Antibody binding to a Streptomyces PRC-barrel protein

The target was a PRC-barrel domain containing protein from Streptomyces, possibly a single domain of it. The binder was an antibody Fv.

Target sequence: MITAEDIGCQVEDQEGRVGILRAVIRDYEDPAEAPGERRKRPTAFLRAEGGGTEWLVPPEHVRRAP

Starting design: VH: QVQLVQSGAEVKKPGSSVKVSCKASGGSSRTNRFSWVRQAPGQGLEWMGWINIKLGTTNYAQKFQGRVIITADESSNTAYMELNSLKSEDTAVYYCAKPVIDSSSGGSGGGLPSIYIWGQGTMVTVSS VL: DIVLTQTPLSLPVSLGDQASISCRSSQSLLDSYGKNNLHWYLQKPGQSPKLLIYKASNRFSGVPDRFSGSGSGTDFTLKISRVEAEDLGVYFCSQTSFDFTMTFGAGTKLELK

Predicted starting complex, target first:
């Protein structure tokens, strides 16, 4: 459902968190994970309007807000 | 720590409506979803729908489409569930539930909510 | 729509027994992060459901280690290694992934023989 056309749009994740879709990276490896647990995986980058910390979720668990 | 407090028990006649409230207080959470789940005596849990209080959007279970109205007041962090055209089979405990973020479940931003907190429940009895 | 099918619906036990409860999903609950989005709750009479296991295998805080969860994809199991009186009640599996809904299994009543 989420595509590159949705970057910059308001989105909702499975927790009902609302943010702006900043990026979708197909093979992201998160450096914050422990070295033995790091893997490349599709990742959506969300940020609250007005700034703040980004949070990362699977793209399949994000949908565009109406 | 977030807590959900629901309005008190109600006794209703068939054909009437009921509106149950659920107020979230305490803690900090960026989750905006309130879900409503009911449980008839001796029965399982039945999801009715949810609202995203920041967006005002709703999603209703097919069984309740047309009879349930879920609303919210974002400023008071309160959700409401109204069920219309009540029948005796609508006698149940009505719960609100809200997801919280489990920071222990994965790396940066990777986890989905796996944890719901639940209100105390509101008994609605429909009897003639 | 995702359907969760629990078996058995009733599980009579003696205290000290091992108990095993199955939950099968109509579609995979494994996400692209390798997490199985299946959760287990216990509900005692007159109480709201309480979380036991999240994401298939993780015990929630305060849950005794006699509870364990396993499985992946579509098939999941909750085990109690030694049933105690406080473990009696109804066990539900649940998911909230992929379809932006909540789904519950029908429940398994753990009760004394």
């Amino acid at each position: 459902m989420i595509t590159a056309e949705d970057i910059g749009c308001q989105v909702e994740d499975q927790e009902g968190r609302v943010g702006i879709l900043r990026a979708v990276i197909r093979d992201y490896e998160d450096p914050a994970e422990a070295p033995g647990e790091r893997r490349k995986r599709p990742t959506a980058f969300l940020r609250a309007e007005g700034g703040g910390t980004e949070w990362l979720v699977p793209p399949e668990h994000v949908r565009r807000a109406p | 720590q977030v807590q959900l407090v629901q309005s008190g028990a109600e006794v209703k006649k068939p054909g009437s409506s009921v509106k149950v409230s659920c107020k979230a207080s305490g803690g900090s959470s960026r989750t905006n979803r309130f879900s409503w789940v009911r449980q008839a005596p001796g029965q399982g849990l039945e999801w009715m729908g949810w609202i995203n209080i920041k967006l005002g959007t709703t999603n209703y279970a097919q069984k309740f489409q047309g009879r349930v109205i879920i609303t919210a007041d974002e400023s008071s962090n309160t959700a409401y569930m109204e069920l219309n055209s009540l029948k005796s089979e609508d006698t149940a405990v009505y719960y609100c539930a809200k997801p919280v973020i489990d920071s222990s479940s994965g790396g940066s931003g990777g986890g989905l909510p796996s944890i719901y907190i639940w209100g105390q429940g509101t008994m609605v009895t429909v009897s003639s | 729509d995702i359907v969760l099918t629990q078996t058995p619906l009733s599980l009579p036990v003696s205290l000290g027994d091992q108990a095993s409860i199955s939950c099968r999903s109509s579609q995979s609950l494994l996400d692209s992060y390798g997490k199985n989005n299946l959760h287990w709750y216990l509900q005692k009479p007159g109480q709201s459901p309480k979380l036991l296991i999240y994401k298939a295998s993780n015990r929630f805080s305060g849950v005794p280690d006699r509870f364990s969860g396993s499985g992946s994809g579509t098939d999941f199991t909750l085990k109690i290694s030694r049933v105690e009186a406080e473990d009696l009640g109804v066990y539900f599996c649940s998911q909230t992934s992929f379809d932006f809904t909540m789904t519950f299994g029908a429940g398994t009543k753990l009760e004394l023989k």

The site included the strand and loop from Gln10 to Val18, the stretch from Trp55 to Pro66, and Arg41 to Thr43. Binder residues carry H: or L: for the heavy or light chain, each numbered sequentially; unprefixed residues are the target's. All structures and outcomes here were computed by a prediction model, and real binding may differ. Each round was compared with the reference, the best design up to that point.

1. The first round combined H:L55N/H:P113E. In CDR-H2, H:Leu55 lay against Gln10, Glu12, Val18 and Ala65, while H:Pro113 in CDR-H3 grazed Glu15. Computed binding went down sharply, and the starting design remained the reference. The variant could not be placed reliably on the target. Losing a nonpolar contact and putting an acid near Glu15 were both plausible causes.

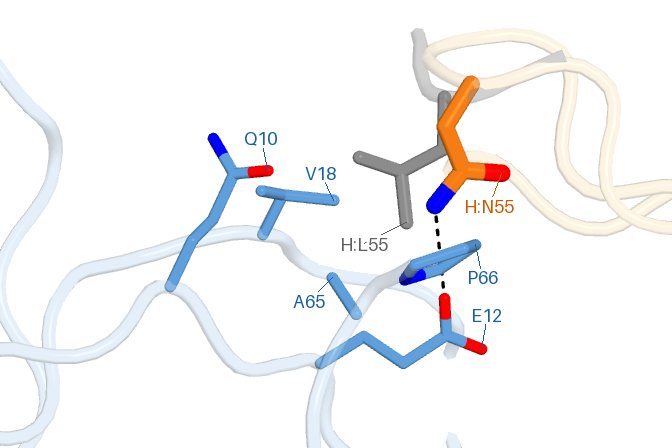
H:L55N beside Gln10, Glu12, Val18 and Ala65, with the old side chain gray, the new one orange and target residues blue. Throughout, dashed lines are the polar contacts of just the one model drawn; the text goes by what most predictions agree on, which may be fewer bonds.

2. H:P113S alone replaced the proline at the edge of Glu15. The variant was expected to be a stronger binder and became the reference. H:Ser113 hydrogen-bonded to Glu15 through both backbone and side chain, and H:Gly111 took over a backbone bond to Leu56 from H:Gly109. Proline has no amide hydrogen, so freeing that donor probably helped.

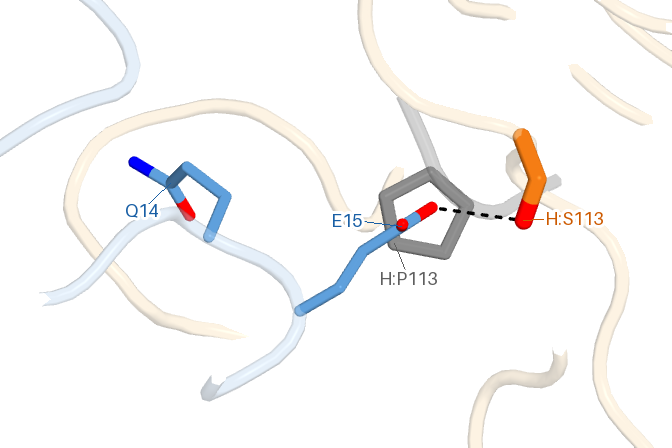
H:P113S beside Gln14 and Glu15.

3. Before H:K54L/H:Y116N, H:Lys54 in CDR-H2 rested on Val18 and H:Tyr116 in CDR-H3 brushed Gln14. Computed binding fell, and the pair was dropped. Leucine still met Val18, but asparagine made no lasting contact, and the backbone bond between H:Gly111 and Leu56 disappeared. The tyrosine may have supported its loop, although neither change was isolated.

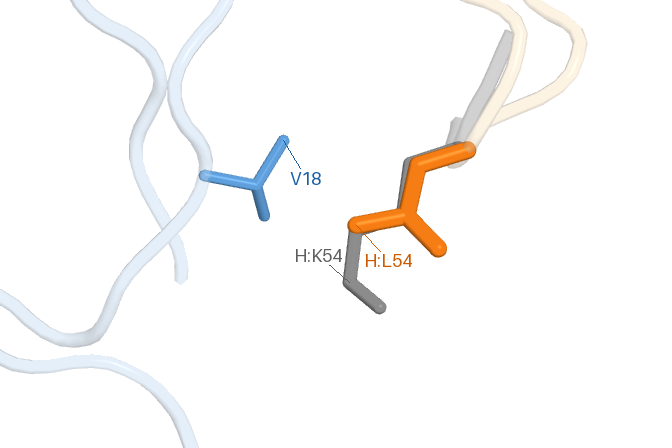
H:K54L beside Val18.

4. L:Y33R changed a CDR-L1 tyrosine that touched Arg41, Thr43, Val57 and Pro58 and hydrogen-bonded to the first two. Computed binding held level, so the reference stood. Arginine kept most of these contacts and added a salt bridge to Asp30. Losses elsewhere, including the bond from H:Gly111 to Leu56, may have offset that gain.

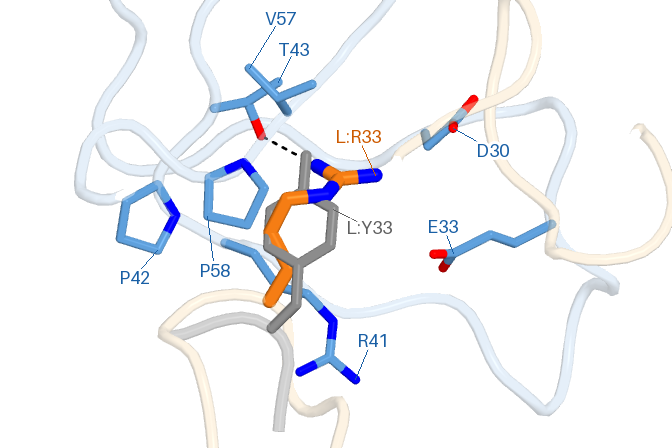
L:Y33R among Asp30, Arg41, Thr43, Val57 and Pro58.

5. Next came L:S32G/L:F98W. L:Ser32 touched Pro42 and bonded to Glu60 through side chain and backbone; L:Phe98 in CDR-L3 leaned on His61. The result was expected to be a weaker binder and was set aside. Glycine kept only the backbone bond, tryptophan met Arg63 instead of His61, and H:Gly111 lost its bond to Leu56. Either the missing hydroxyl or the bulkier ring could have been responsible.

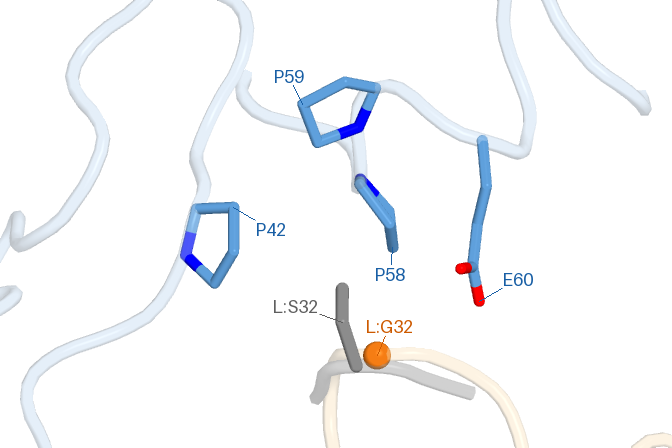
L:S32G beside Pro42 and Glu60.

6. L:F100M replaced a CDR-L3 ring that spanned Glu12 to Gln14, Val62 and Arg63, with a backbone bond to Gln14. Computed binding went down, and phenylalanine stayed. Methionine lost Val62 and that bond, while CDR-H3 lost bonds to Glu15 and Leu56. The flexible side chain may have unsettled the neighboring loop.

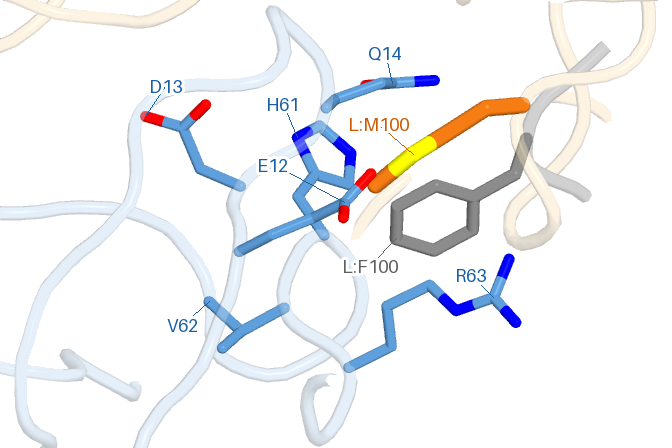
L:F100M among Glu12, Asp13, Gln14, Val62 and Arg63.

7. In H:G109P/L:Y33W, the original glycine in CDR-H3 only skimmed Asp30, while the tyrosine lay among Arg41, Thr43, Val57 and Pro58. This design was expected to be a much stronger binder, and both changes entered the reference. L:Trp33 extended the contact to Leu56 and hydrogen-bonded to the backbone of Pro42; H:Pro109 sat lightly against Glu54 to Leu56. The larger ring probably filled its partly nonpolar site better, and proline may have stiffened a glycine-rich loop, but their shares were unknown.

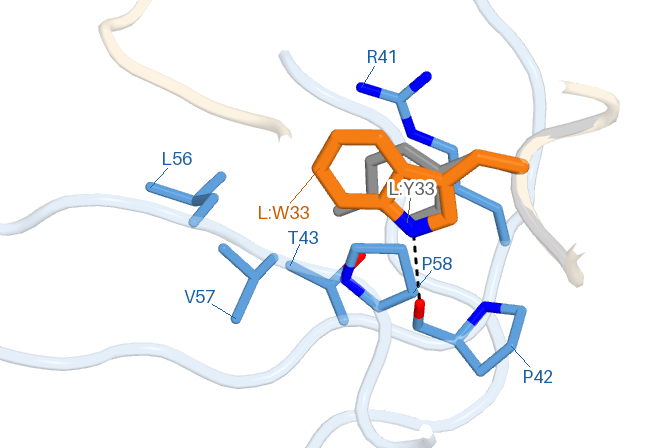
L:Y33W among Arg41, Pro42, Thr43, Leu56, Val57 and Pro58.

8. H:R30M/H:N52H altered a CDR-H1 arginine lying on Arg17 and Trp55 and a CDR-H2 asparagine bonded to Glu12 and the Gly16 backbone. Computed binding declined, and neither change was kept. Methionine preserved the arginine's contacts. Histidine held Gly16 and reached Val18 but lost Glu12, and H:Asn32 lost its bonds to Gly16, suggesting that the ring disturbed a closely fitted polar network.

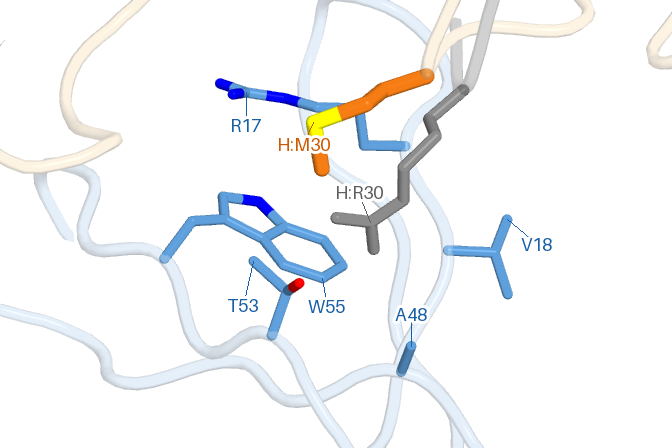
H:R30M near Arg17 and Trp55.

9. H:W50S/L:F100S exchanged two aromatic residues for serine. H:Trp50 in CDR-H2 just reached Gln14, and L:Phe100 now covered Asp13, Gln14 and His61 to Arg63. A weaker binder was expected, leaving the reference in place. Neither serine kept steady contact with the target, probably because both were too short to fill the vacated space.

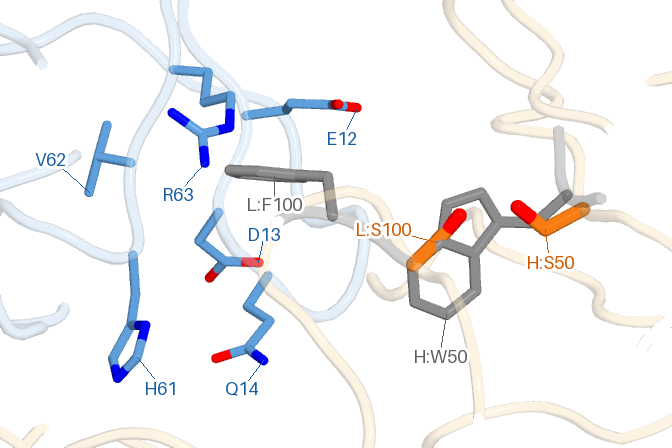
L:F100S and H:W50S near Gln14, His61, Val62 and Arg63.

10. The next pair was H:N32Q/L:W33Y. H:Asn32 in CDR-H1 bonded to the Gly16 backbone through both main chain and side chain, and L:Trp33 occupied the site around Leu56 to Pro58. Computed binding dropped steeply, and the variant was discarded. Glutamine touched Val18 but lost the side-chain bond. Tyrosine bonded to Thr43 but gave up Pro42, Leu56 and Val57. This fitted a preference for the larger ring, though glutamine may also have contributed.

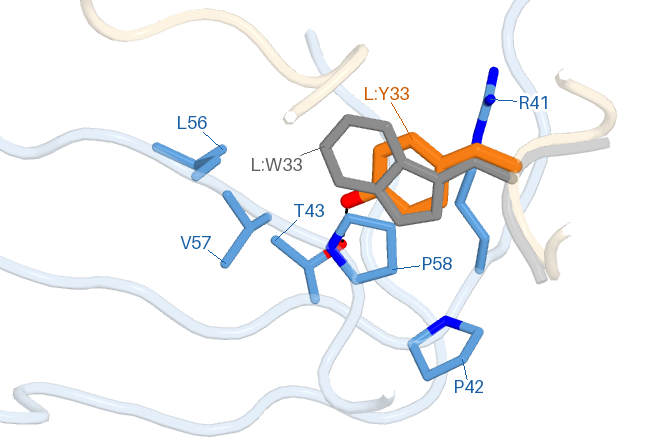
L:W33Y among Arg41, Thr43, Leu56, Val57 and Pro58.

11. H:T57Q/L:D31T changed a CDR-H2 threonine touching Pro66 and a CDR-L1 aspartate that bonded to His61 while sitting near the like-charged Glu60. The variant was expected to be a far weaker binder and was not retained. Glutamine still met Pro66, but L:Thr31 made only faint contact, and CDR-H3 lost bonds to Glu15, Arg17 and Leu56. The bond to His61 may have mattered more than relief of the repulsion.

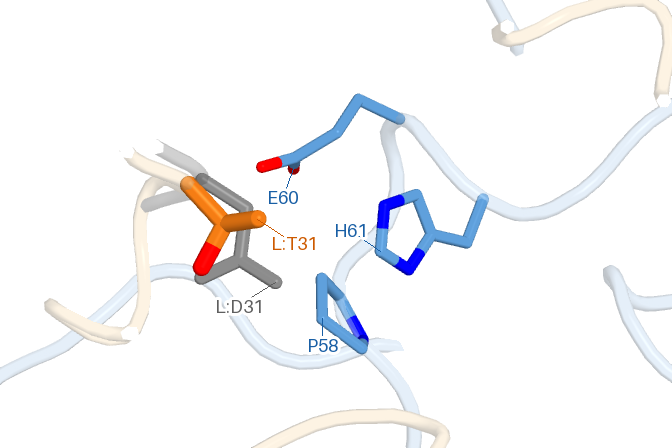
L:D31T beside Glu60 and His61.

12. L:F100L returned to the ring covering Asp13, Gln14 and His61 to Arg63. Computed binding was essentially unchanged, and the reference kept phenylalanine. Leucine retained only Arg63, so an aromatic ring appeared dispensable. Its own contacts did not explain why it was tolerated when methionine, on an earlier reference, was not.

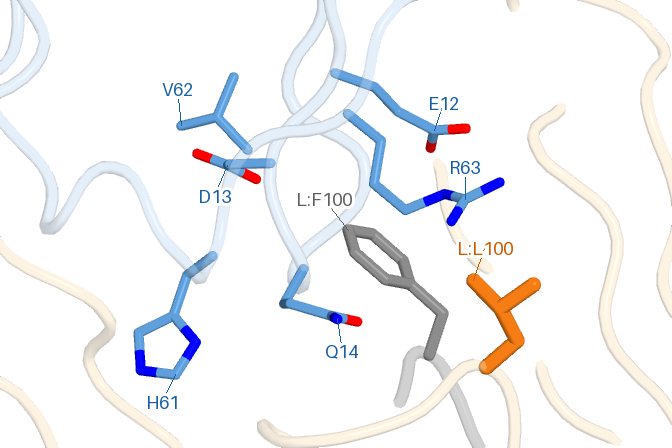
L:F100L near Asp13, Gln14, His61 and Arg63.

13. L:D99A removed a CDR-L3 carboxylate that had only marginal contact with Gln14. Computed binding stayed about the same, and the change was not adopted. Alanine made no persistent contact and the rest of the interface held, suggesting that this side chain contributed little.

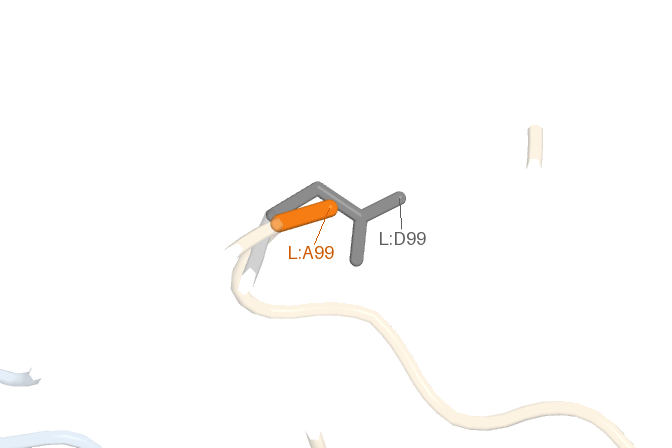
L:D99A, with no target residue near enough to be drawn.

14. H:G110R/L:N37Y enlarged two residues on the fringes of the contact: H:Gly110 in CDR-H3 near Leu56 and L:Asn37 in CDR-L1 near His61. Computed binding went up, and the pair joined the reference. H:Arg110 formed a salt bridge with Asp30 and lay along Leu56, while L:Tyr37 rested against His61. Both apparently added contact without costing existing bonds, so neither could be credited alone.

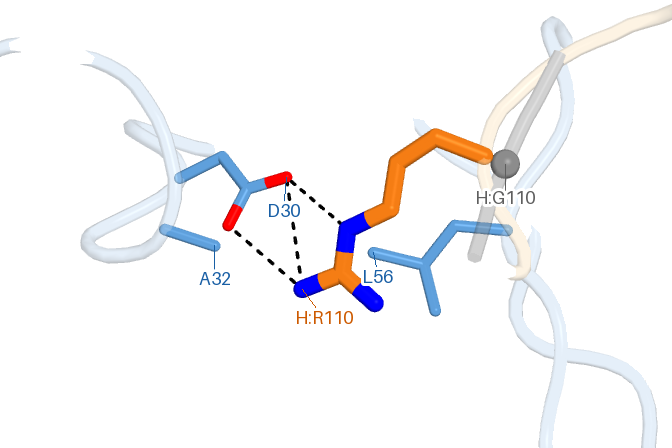
H:G110R beside Asp30, Ala32 and Leu56.

15. H:N32E/H:I101L changed the asparagine bonded to Gly16 and a CDR-H3 isoleucine touching Arg17. The variant was expected to bind about as well as the reference, which was retained. Glutamate kept only the main-chain bond to Gly16, and leucine still met Arg17. The side-chain bond therefore seemed expendable, pointing tentatively to the loss of tryptophan as the larger problem in round 10.

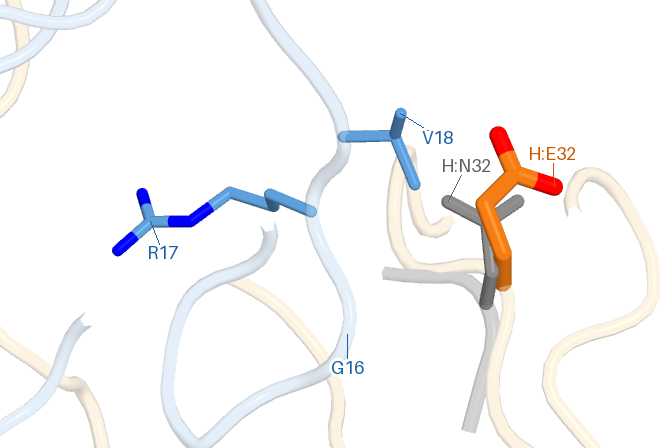
H:N32E beside Gly16, Arg17 and Val18.

16. H:S113H replaced the serine that held Glu15 through both hydroxyl and backbone. Computed binding showed no clear shift, and serine stayed. Histidine kept just the backbone bond, supporting the idea that the gain in round 2 owed more to removing proline than to adding a hydroxyl.

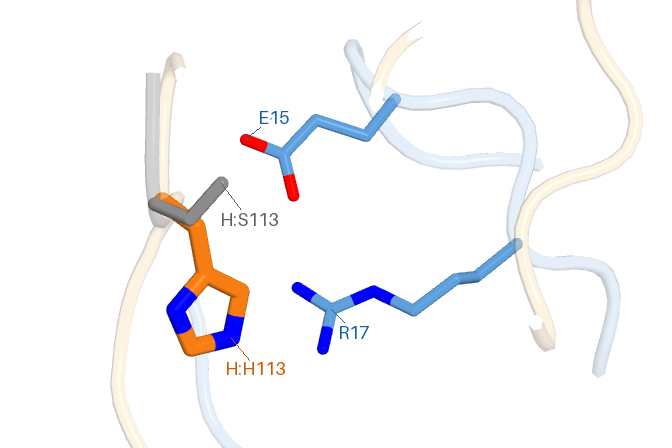
H:S113H beside Glu15 and Arg17.

The best design came from round 14 and carried H:G109P/H:G110R/H:P113S/L:Y33W/L:N37Y. It was expected to be a much stronger binder than the starting design, and its interface was predicted with confidence.

Final design: VH: QVQLVQSGAEVKKPGSSVKVSCKASGGSSRTNRFSWVRQAPGQGLEWMGWINIKLGTTNYAQKFQGRVIITADESSNTAYMELNSLKSEDTAVYYCAKPVIDSSSGGSPRGLSSIYIWGQGTMVTVSS VL: DIVLTQTPLSLPVSLGDQASISCRSSQSLLDSWGKNYLHWYLQKPGQSPKLLIYKASNRFSGVPDRFSGSGSGTDFTLKISRVEAEDLGVYFCSQTSFDFTMTFGAGTKLELK

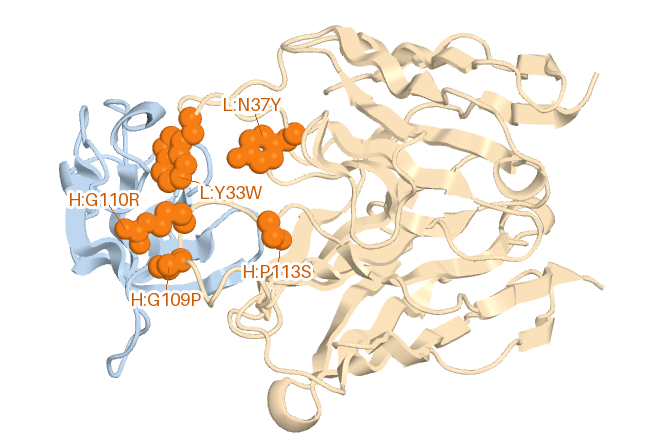
The final complex, with the target pale blue, the binder pale orange and side chains that differ from the start shown as orange spheres.

The predictions favored a binder that combined backbone hydrogen bonds with well-placed large side chains. In CDR-H3, this meant a free backbone amide at H:113 for Glu15, with serine or histidine both acceptable, and H:Gly111 paired with Leu56. The favored paired changes placed proline at H:109 with tryptophan at L:33 against Leu56 to Pro58, and arginine at H:110 toward Asp30 with tyrosine at L:37 against His61. Phenylalanine or leucine suited L:100 beside Arg63.

The predictions also favored keeping the small polar residues H:Asn52 at Glu12 and Gly16, L:Asp31 at His61 and L:Ser32 at Glu60, along with nonpolar H:Leu55 at Val18, although each was changed only as part of a pair. They argued against proline at H:113, methionine at L:100, shrinking H:50 and L:100 together, and pairing a polar H:55 with an acidic H:113. An added salt bridge did not by itself ensure better computed binding, and many of the designs predicted to be weaker had lost CDR-H3 bonds to the target.